Mutating an antibody Fv against a Hyphomonadaceae toxin

The target is a toxin from Hyphomonadaceae, or possibly one domain of it.

Target sequence: MTSLRLTDDARRDLADIRAYTLGMHGRTQADRYMRVLREGLKTLRQHPAIGYPVEDIHPGYRCYQISFHRVFYKIFDDAIAVVAILHQSQLPESQFEERGFTDPNSPPEKDQT

Starting Fv sequence: VH: QVQLVQSGAEVKKPGSSVKVSCKASGGTFSSYFISWVRQAPGQGLEWMGWIFPNYRKSNYAQKFQGRVIITADESSNTAYMELNSLKSEDTAVYYCAKTGLSGPGGGSDSDNRYLDIWGQGTMVTVSS VL: DIVLTQTPLSLPVSLGDQASISCRSSQSLLDDDGDTNLHWYLQKPGQSPKLLIYKVSNRASGVPDRFSGSGSGTDFTLKISRVEAEDLGVYFCSQTEEGFPLTFGAGTKLELK

Co-folded model of the target and the binder:
Amino acid sequence: MTSLRLTDDARRDLADIRAYTLGMHGRTQADRYMRVLREGLKTLRQHPAIGYPVEDIHPGYRCYQISFHRVFYKIFDDAIAVVAILHQSQLPESQFEERGFTDPNSPPEKDQT
Amino acid sequence: QVQLVQSGAEVKKPGSSVKVSCKASGGTFSSYFISWVRQAPGQGLEWMGWIFPNYRKSNYAQKFQGRVIITADESSNTAYMELNSLKSEDTAVYYCAKTGLSGPGGGSDSDNRYLDIWGQGTMVTVSS
Amino acid sequence: DIVLTQTPLSLPVSLGDQASISCRSSQSLLDDDGDTNLHWYLQKPGQSPKLLIYKVSNRASGVPDRFSGSGSGTDFTLKISRVEAEDLGVYFCSQTEEGFPLTFGAGTKLELK
């Protein structure tokens, strides 16, 4: 099974999503939504090609939408690197600029799950 | 440690507008709600609205709907509150305050639904 | 909106006294998770408010243990076991149940006799 790895930025994105959902809808809804995201990431790990290419944002990256969030990731031979999990209202281009480019030849960060 | 630093005091005429800034330092700006709360002289605290900067999602208290605009600039870690059509009863100290992931327990594990860090306040005086 | 009613509005004390401040909510603040988002803030003269107690009874960092909070449902109490000079100021209760809007009590001024 291909491993799925979250960058530090992607982990922070998950924490932000929980904080927002908690503030807006309470703990029960935050926990439910985080489960939806986790199940969607499991699906992505199982079917790495399920997302669509986003060449207009960054060459070699793909996007998979889970509910109100878009998962930006790249496929390597033995891993999926998730570099961002952005709310559909966020501007992906600005987030990629802030985080810098992932070198295509660099290994992804180790899976921390 | 997160700090919120607000712009300086302002004196305004009735009918004009004011825009107060709130700059966050020492932490991640996009990870928390920024609320605006005002306090008229000798009075209590009145919540005006908030923004989640990462999503640019704002909500306003009904009393201020239509007069207040709360925005954020992630590139400068700064939130703004603009109040239009000023009246003398808008004379108050305006505070920004945050909720976020960094609760009293520390770290990213927080169900933080309270205002844990406040700015120093900005006095806005509206006089004819 | 949820209305918070504080009593008393003014509380004259001598240093060393015990003080008790009440906050009553117009509706139950118990959320679906069994949590209660009732918080207390202290505003010292000439200063911004500062978080004192969160979620009914949890002291914020650096808050002395002479401060305690209690209550459930609609009735909440802040107690100071032995008032010190640095405790003088205005105490506000606040709620964030089911997110927004945030509301505040009118405040209780703790002042010297």

All structures, and all gains, losses and neutral effects described here, are computational estimates rather than measurements.

The first step is H:Y55L, in CDR-H2. (H: and L: mark the binder's heavy and light chains, each numbered sequentially; target residues have no prefix.) The tyrosine has no assignable contacts, because the starting design cannot be placed reliably on the toxin. Modelled with the target, the variant is seemingly a weaker binder. Its placement is also uncertain, so contacts offer no explanation. The starting design remains the reference, the best design so far.

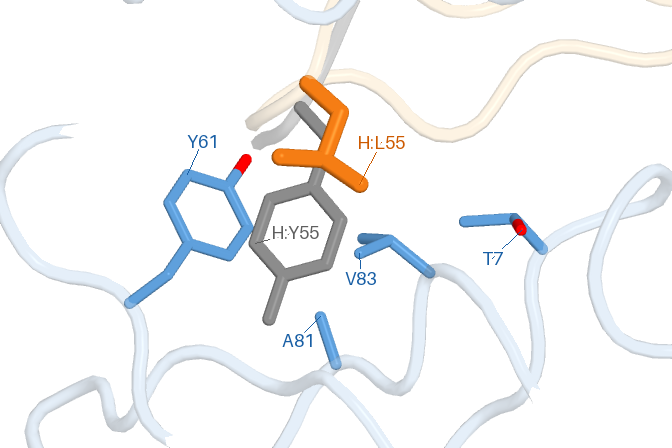
H:Y55L, with the old binder laid onto the new pose, showing the old side chain in gray, the new one in orange and target residues T7, Y61, A81 and V83 in blue. Throughout, dashed lines are the polar contacts of just the one model drawn; the text goes by what most predictions agree on, which may be fewer bonds.

Consider H:L101I, in CDR-H3, where the leucine's contacts are likewise unknown. It greatly improves predicted binding and becomes the reference. The complex now has a defined arrangement, yet the isoleucine makes no consistent contact with the toxin. Its β-branched side chain may act indirectly, by restricting the shape of the loop.

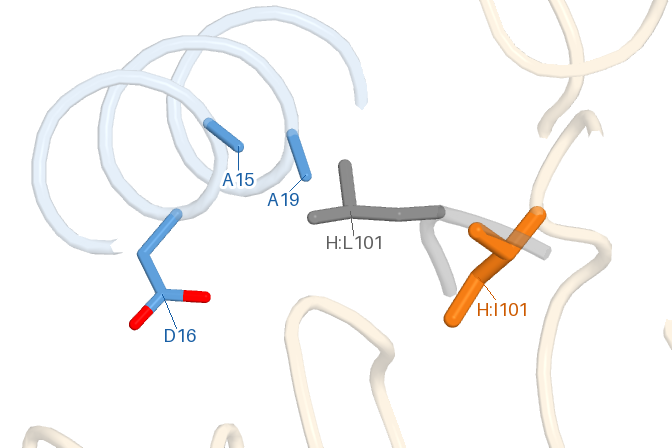
H:L101I with target residues A15, D16 and A19.

Next, L:D35E lengthens a CDR-L1 aspartate that forms a salt bridge with R27. Modelling suggests that the binder loses much of its affinity, and the mutation is dropped. The glutamate only grazes R27, and L:D33 loses its hydrogen bond to the R27 backbone. The charge is the same, so the extra methylene probably puts the carboxylate out of position.

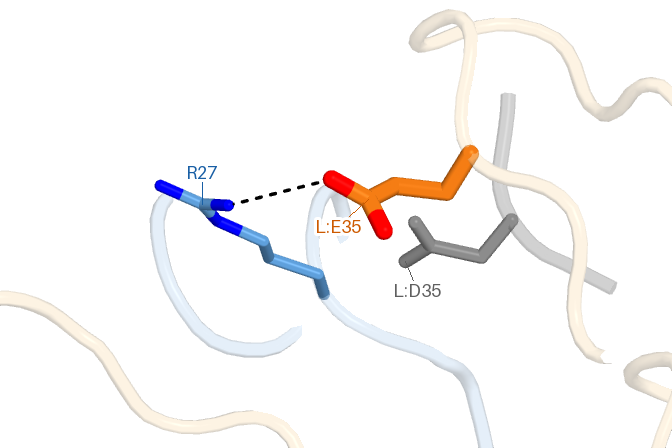
L:D35E with target residue R27.

H:Y55I replaces a tyrosine that, in the current reference, hydrogen-bonds to the I17 backbone and lies against Y20, H87 and Q90. In this variant the predicted hold on the target is much weaker, so the tyrosine stays. No reliable binding geometry remains. Isoleucine is hydrophobic, but it lacks the flat ring and the hydroxyl that this site seems to use.

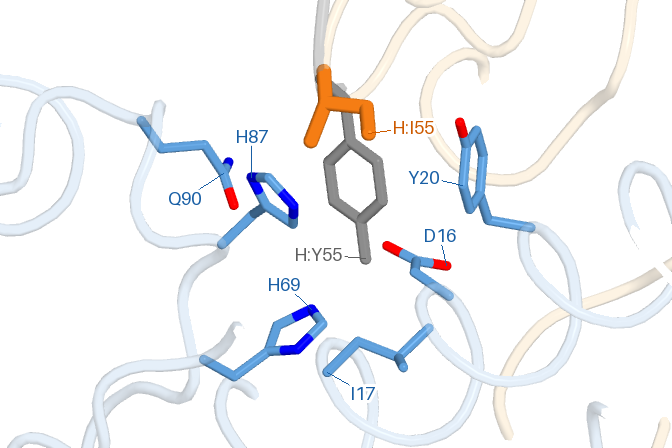
H:Y55I with target residues D16, I17, Y20, H69, H87 and Q90.

H:D111L removes a CDR-H3 carboxylate that only brushes L22 and R27. The modelled variant appears to be a weaker binder and is set aside. Leucine does settle against A19, L22 and G23, so added contact is not necessarily a gain. An acid may simply suit the neighbourhood of R27 better.

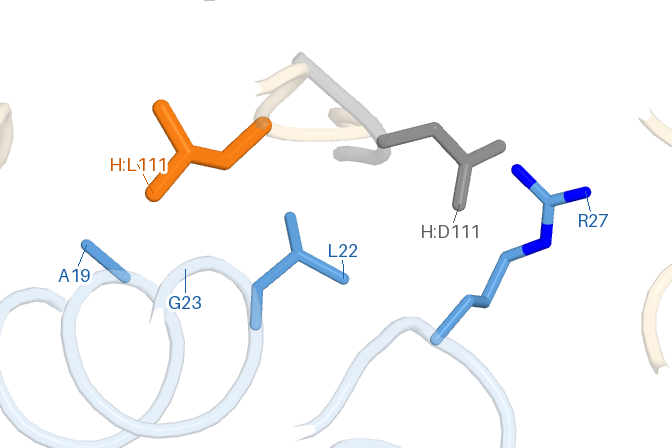
H:D111L with target residues A19, L22, G23 and R27.

Now take H:S31A and L:D33A together. The CDR-H1 serine rests on D16 and hydrogen-bonds to it through both side chain and backbone. The CDR-L1 aspartate lies against R27 and hydrogen-bonds to R27 and T28. The pair improves predicted binding, and both mutations enter the reference.

Each alanine keeps its backbone hydrogen bond, H:A31 to D16 and L:A33 to R27. H:A31 also meets A15, L:A33 still lies against R27, and L:D32 takes over the bond to T28. The lost polar groups may have contributed too little to repay the cost of shedding water, though neither mutation can be credited alone.

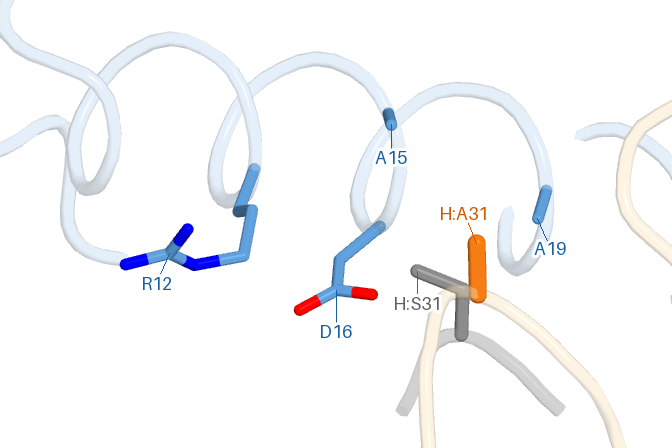
H:S31A with target residues R12, A15, D16 and A19.

H:F52W enlarges a CDR-H2 ring that sits against D16, A19 and Y20. The calculations suggest a large loss of affinity, and phenylalanine is retained. The variant has no dependable placement on the toxin. The bulkier indole plausibly does not fit where the phenyl ring lies along the helix.

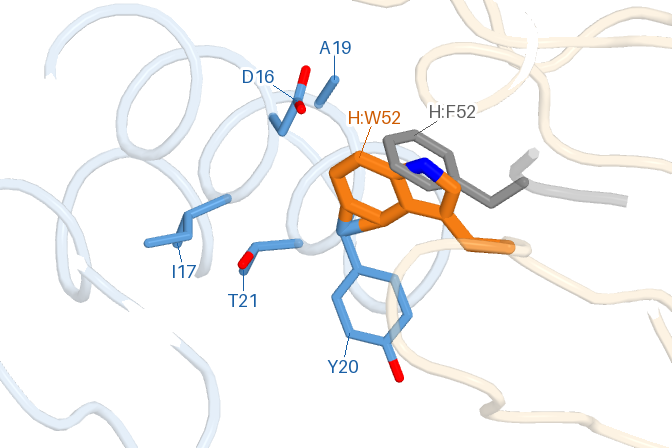
H:F52W with target residues D16, I17, A19, Y20 and T21.

H:Y55A cuts back the tyrosine, which now contacts D16 and Y20 while still bonding to the I17 backbone. The binder's computed grip is far weaker, and the reference stands. The complex again becomes uncertain, presumably because a methyl group replaces neither the packing nor the hydrogen bond.

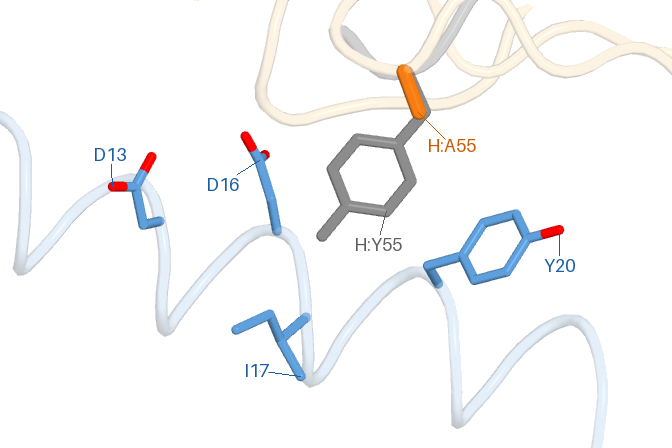
H:Y55A, with the variant laid onto the earlier design's pose, beside target residues D13, D16, I17 and Y20.

H:F33Y adds a hydroxyl to a CDR-H1 ring that nestles against Y20, G23 and M24. In the modelled complex, this variant looks a much weaker binder, and it is discarded. The tyrosine keeps Y20 and G23 but loses M24, and the bond from L:D32 to T28 disappears. A polar tip seems to fit poorly in this largely nonpolar patch.

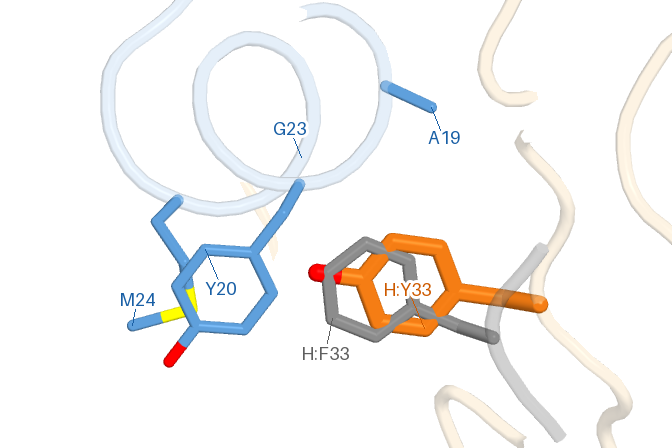
H:F33Y with target residues A19, Y20, G23 and M24.

Consider H:R113T with L:G99Y. The CDR-H3 arginine lies along L22 and G23, while the CDR-L3 glycine scarcely reaches G23. Together the mutations worsen predicted binding, and neither is kept. The threonine makes only a glancing contact with L22, and the tyrosine presses against G23. Elsewhere, H:I101 meets L22 and H:D111 forms a salt bridge with R18, but L:D32 loses its bond to T28. Losing the long arginine or crowding in a ring could each be responsible.

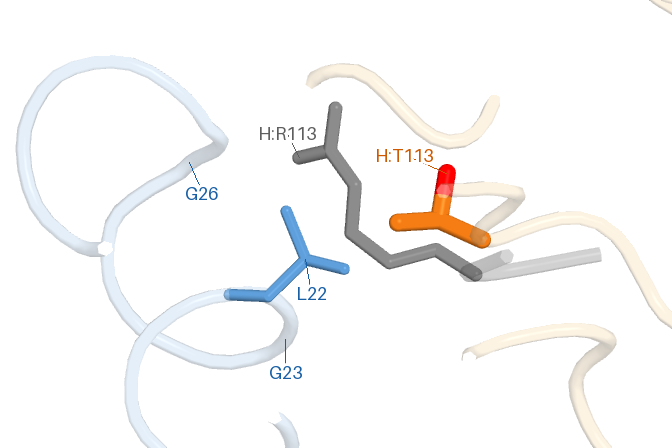
H:R113T with target residues L22, G23 and G26.

H:F33L puts an aliphatic side chain in place of the ring that contacts Y20, G23 and M24. Modelling indicates that affinity falls sharply, so the reference is unchanged. The binder can no longer be positioned with confidence. Taken with H:F33Y, this suggests that the site needs the size and shape of phenylalanine as well as its nonpolar character.

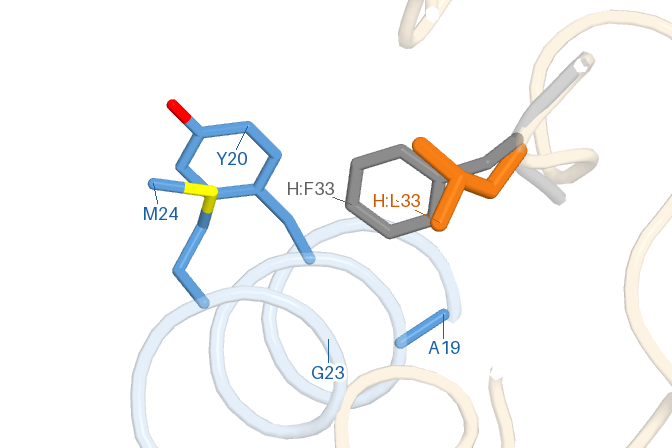
H:F33L, with the variant laid onto the earlier design's pose, beside target residues A19, Y20, G23 and M24.

H:Y55R offers a long, positive side chain in place of the tyrosine that touches D16, I17 and Y20. The predicted hold is much weaker, and the mutation is rejected. Although arginine might have paired with D16, no reliable complex emerges. Leucine, isoleucine, alanine and arginine all fall short here, which points to a need for the ring, its hydroxyl or both.

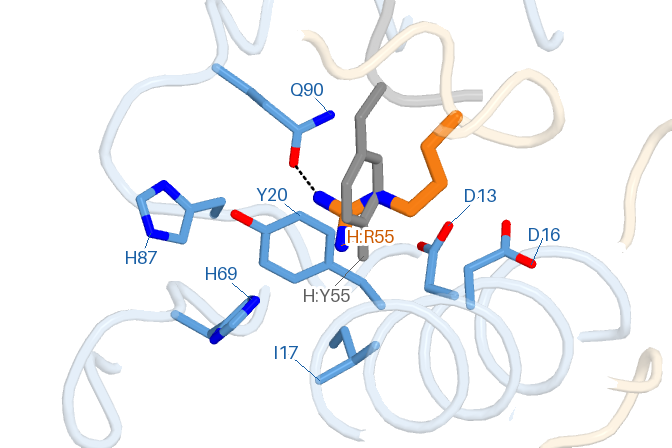
H:Y55R with target residues D13, D16, I17, Y20, H69, H87 and Q90.

H:N54D changes a CDR-H2 asparagine that rests against D16 and hydrogen-bonds to it. As modelled, the variant is apparently a far weaker binder, and asparagine stays. Its placement becomes uncertain. The likely cause is that aspartate, though similar in shape, removes a hydrogen-bond donor and sets one negative charge against another.

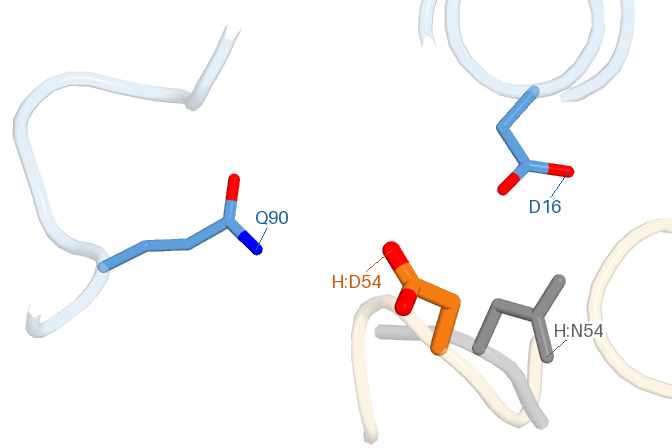
H:N54D, with the variant laid onto the earlier design's pose, beside target residues D16 and Q90.

Take H:N112G, at a CDR-H3 position that only skims L22. It improves predicted binding and becomes the reference. The glycine hardly touches L22 either, but neighbouring H:D111 gains a salt bridge with R18. Glycine may let the loop bend so that the aspartate reaches this arginine. The same bridge appears in the weaker H:R113T and L:G99Y variant, so it does not guarantee a gain.

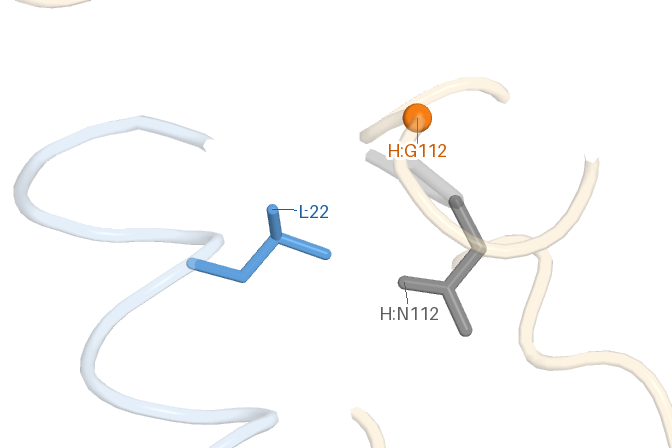
H:N112G with target residue L22.

H:G112P replaces that glycine, with its marginal L22 contact, by proline. The models suggest that the binder loses a great deal of affinity, and glycine is kept. No well-defined complex remains. Proline restricts the backbone, so the result fits the idea that this position needs a conformation most easily reached by glycine.

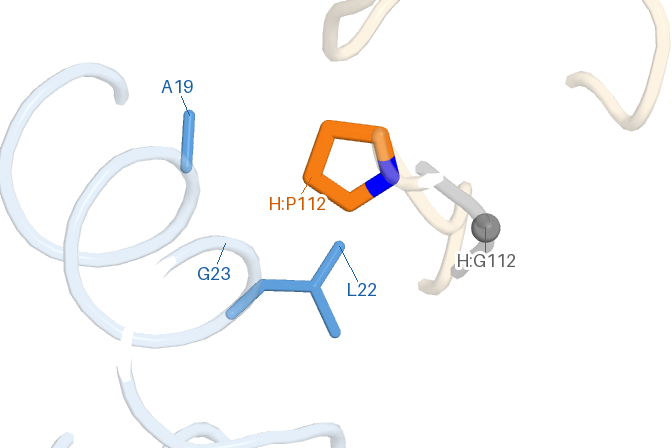
H:G112P, with the variant laid onto the earlier design's pose, beside target residues A19, L22 and G23.

L:E98Q neutralizes a CDR-L3 glutamate that lies against H25 and G26. The binder's predicted hold is essentially unchanged, and the reference keeps glutamate. The glutamine makes no lasting contact, while L:F100 comes to rest on M24. Either the glutamate contributes little or the new packing offsets its loss.

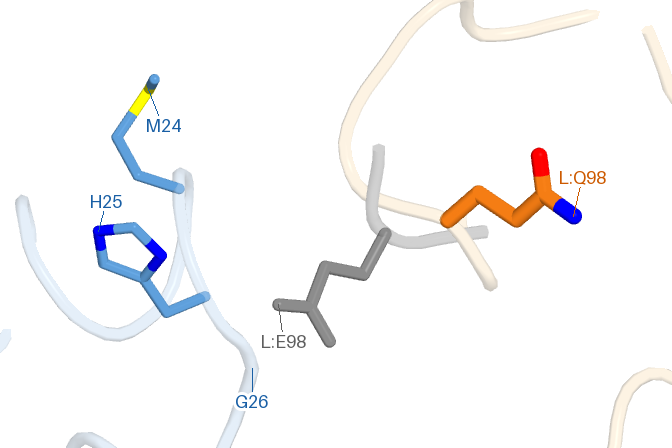
L:E98Q with target residues M24, H25 and G26.

The best design overall carries H:S31A, H:L101I, H:N112G and L:D33A. It is predicted to bind far better than the starting design, and its interface is modelled with confidence.

Final Fv sequence: VH: QVQLVQSGAEVKKPGSSVKVSCKASGGTFSAYFISWVRQAPGQGLEWMGWIFPNYRKSNYAQKFQGRVIITADESSNTAYMELNSLKSEDTAVYYCAKTGISGPGGGSDSDGRYLDIWGQGTMVTVSS VL: DIVLTQTPLSLPVSLGDQASISCRSSQSLLDDAGDTNLHWYLQKPGQSPKLLIYKVSNRASGVPDRFSGSGSGTDFTLKISRVEAEDLGVYFCSQTEEGFPLTFGAGTKLELK

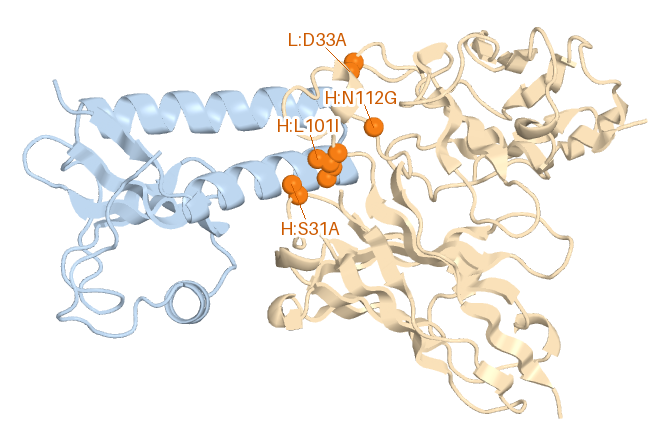
The whole final complex, with the target in pale blue, the binder in pale orange and the side chains that differ from the start as orange spheres.

Against this toxin, the predictions favor closely fitted aromatic side chains along the helical surface from D16 to M24. These are phenylalanine at H:33 against Y20, G23 and M24, phenylalanine at H:52 against D16, A19 and Y20, and tyrosine at H:55, bonded to the I17 backbone. They also favor a neutral hydrogen-bond donor at H:54 facing D16, and aspartates at L:35 and H:111 to pair with R27 and, for H:111, R18 as well. H:R113, which bonds to the G23 backbone in the final model, is worth keeping, although it is never tested alone.

Around these contacts, the models prefer isoleucine at H:101 and glycine at H:112, probably for loop shape, and alanines at H:31 and L:33 as a pair. L:98 tolerates either glutamate or glutamine. The changes they disfavor are enlarging or replacing the key rings, placing an acid at H:54 beside D16, lengthening the acid at L:35, exchanging the acid at H:111 for leucine and stiffening H:112 with proline.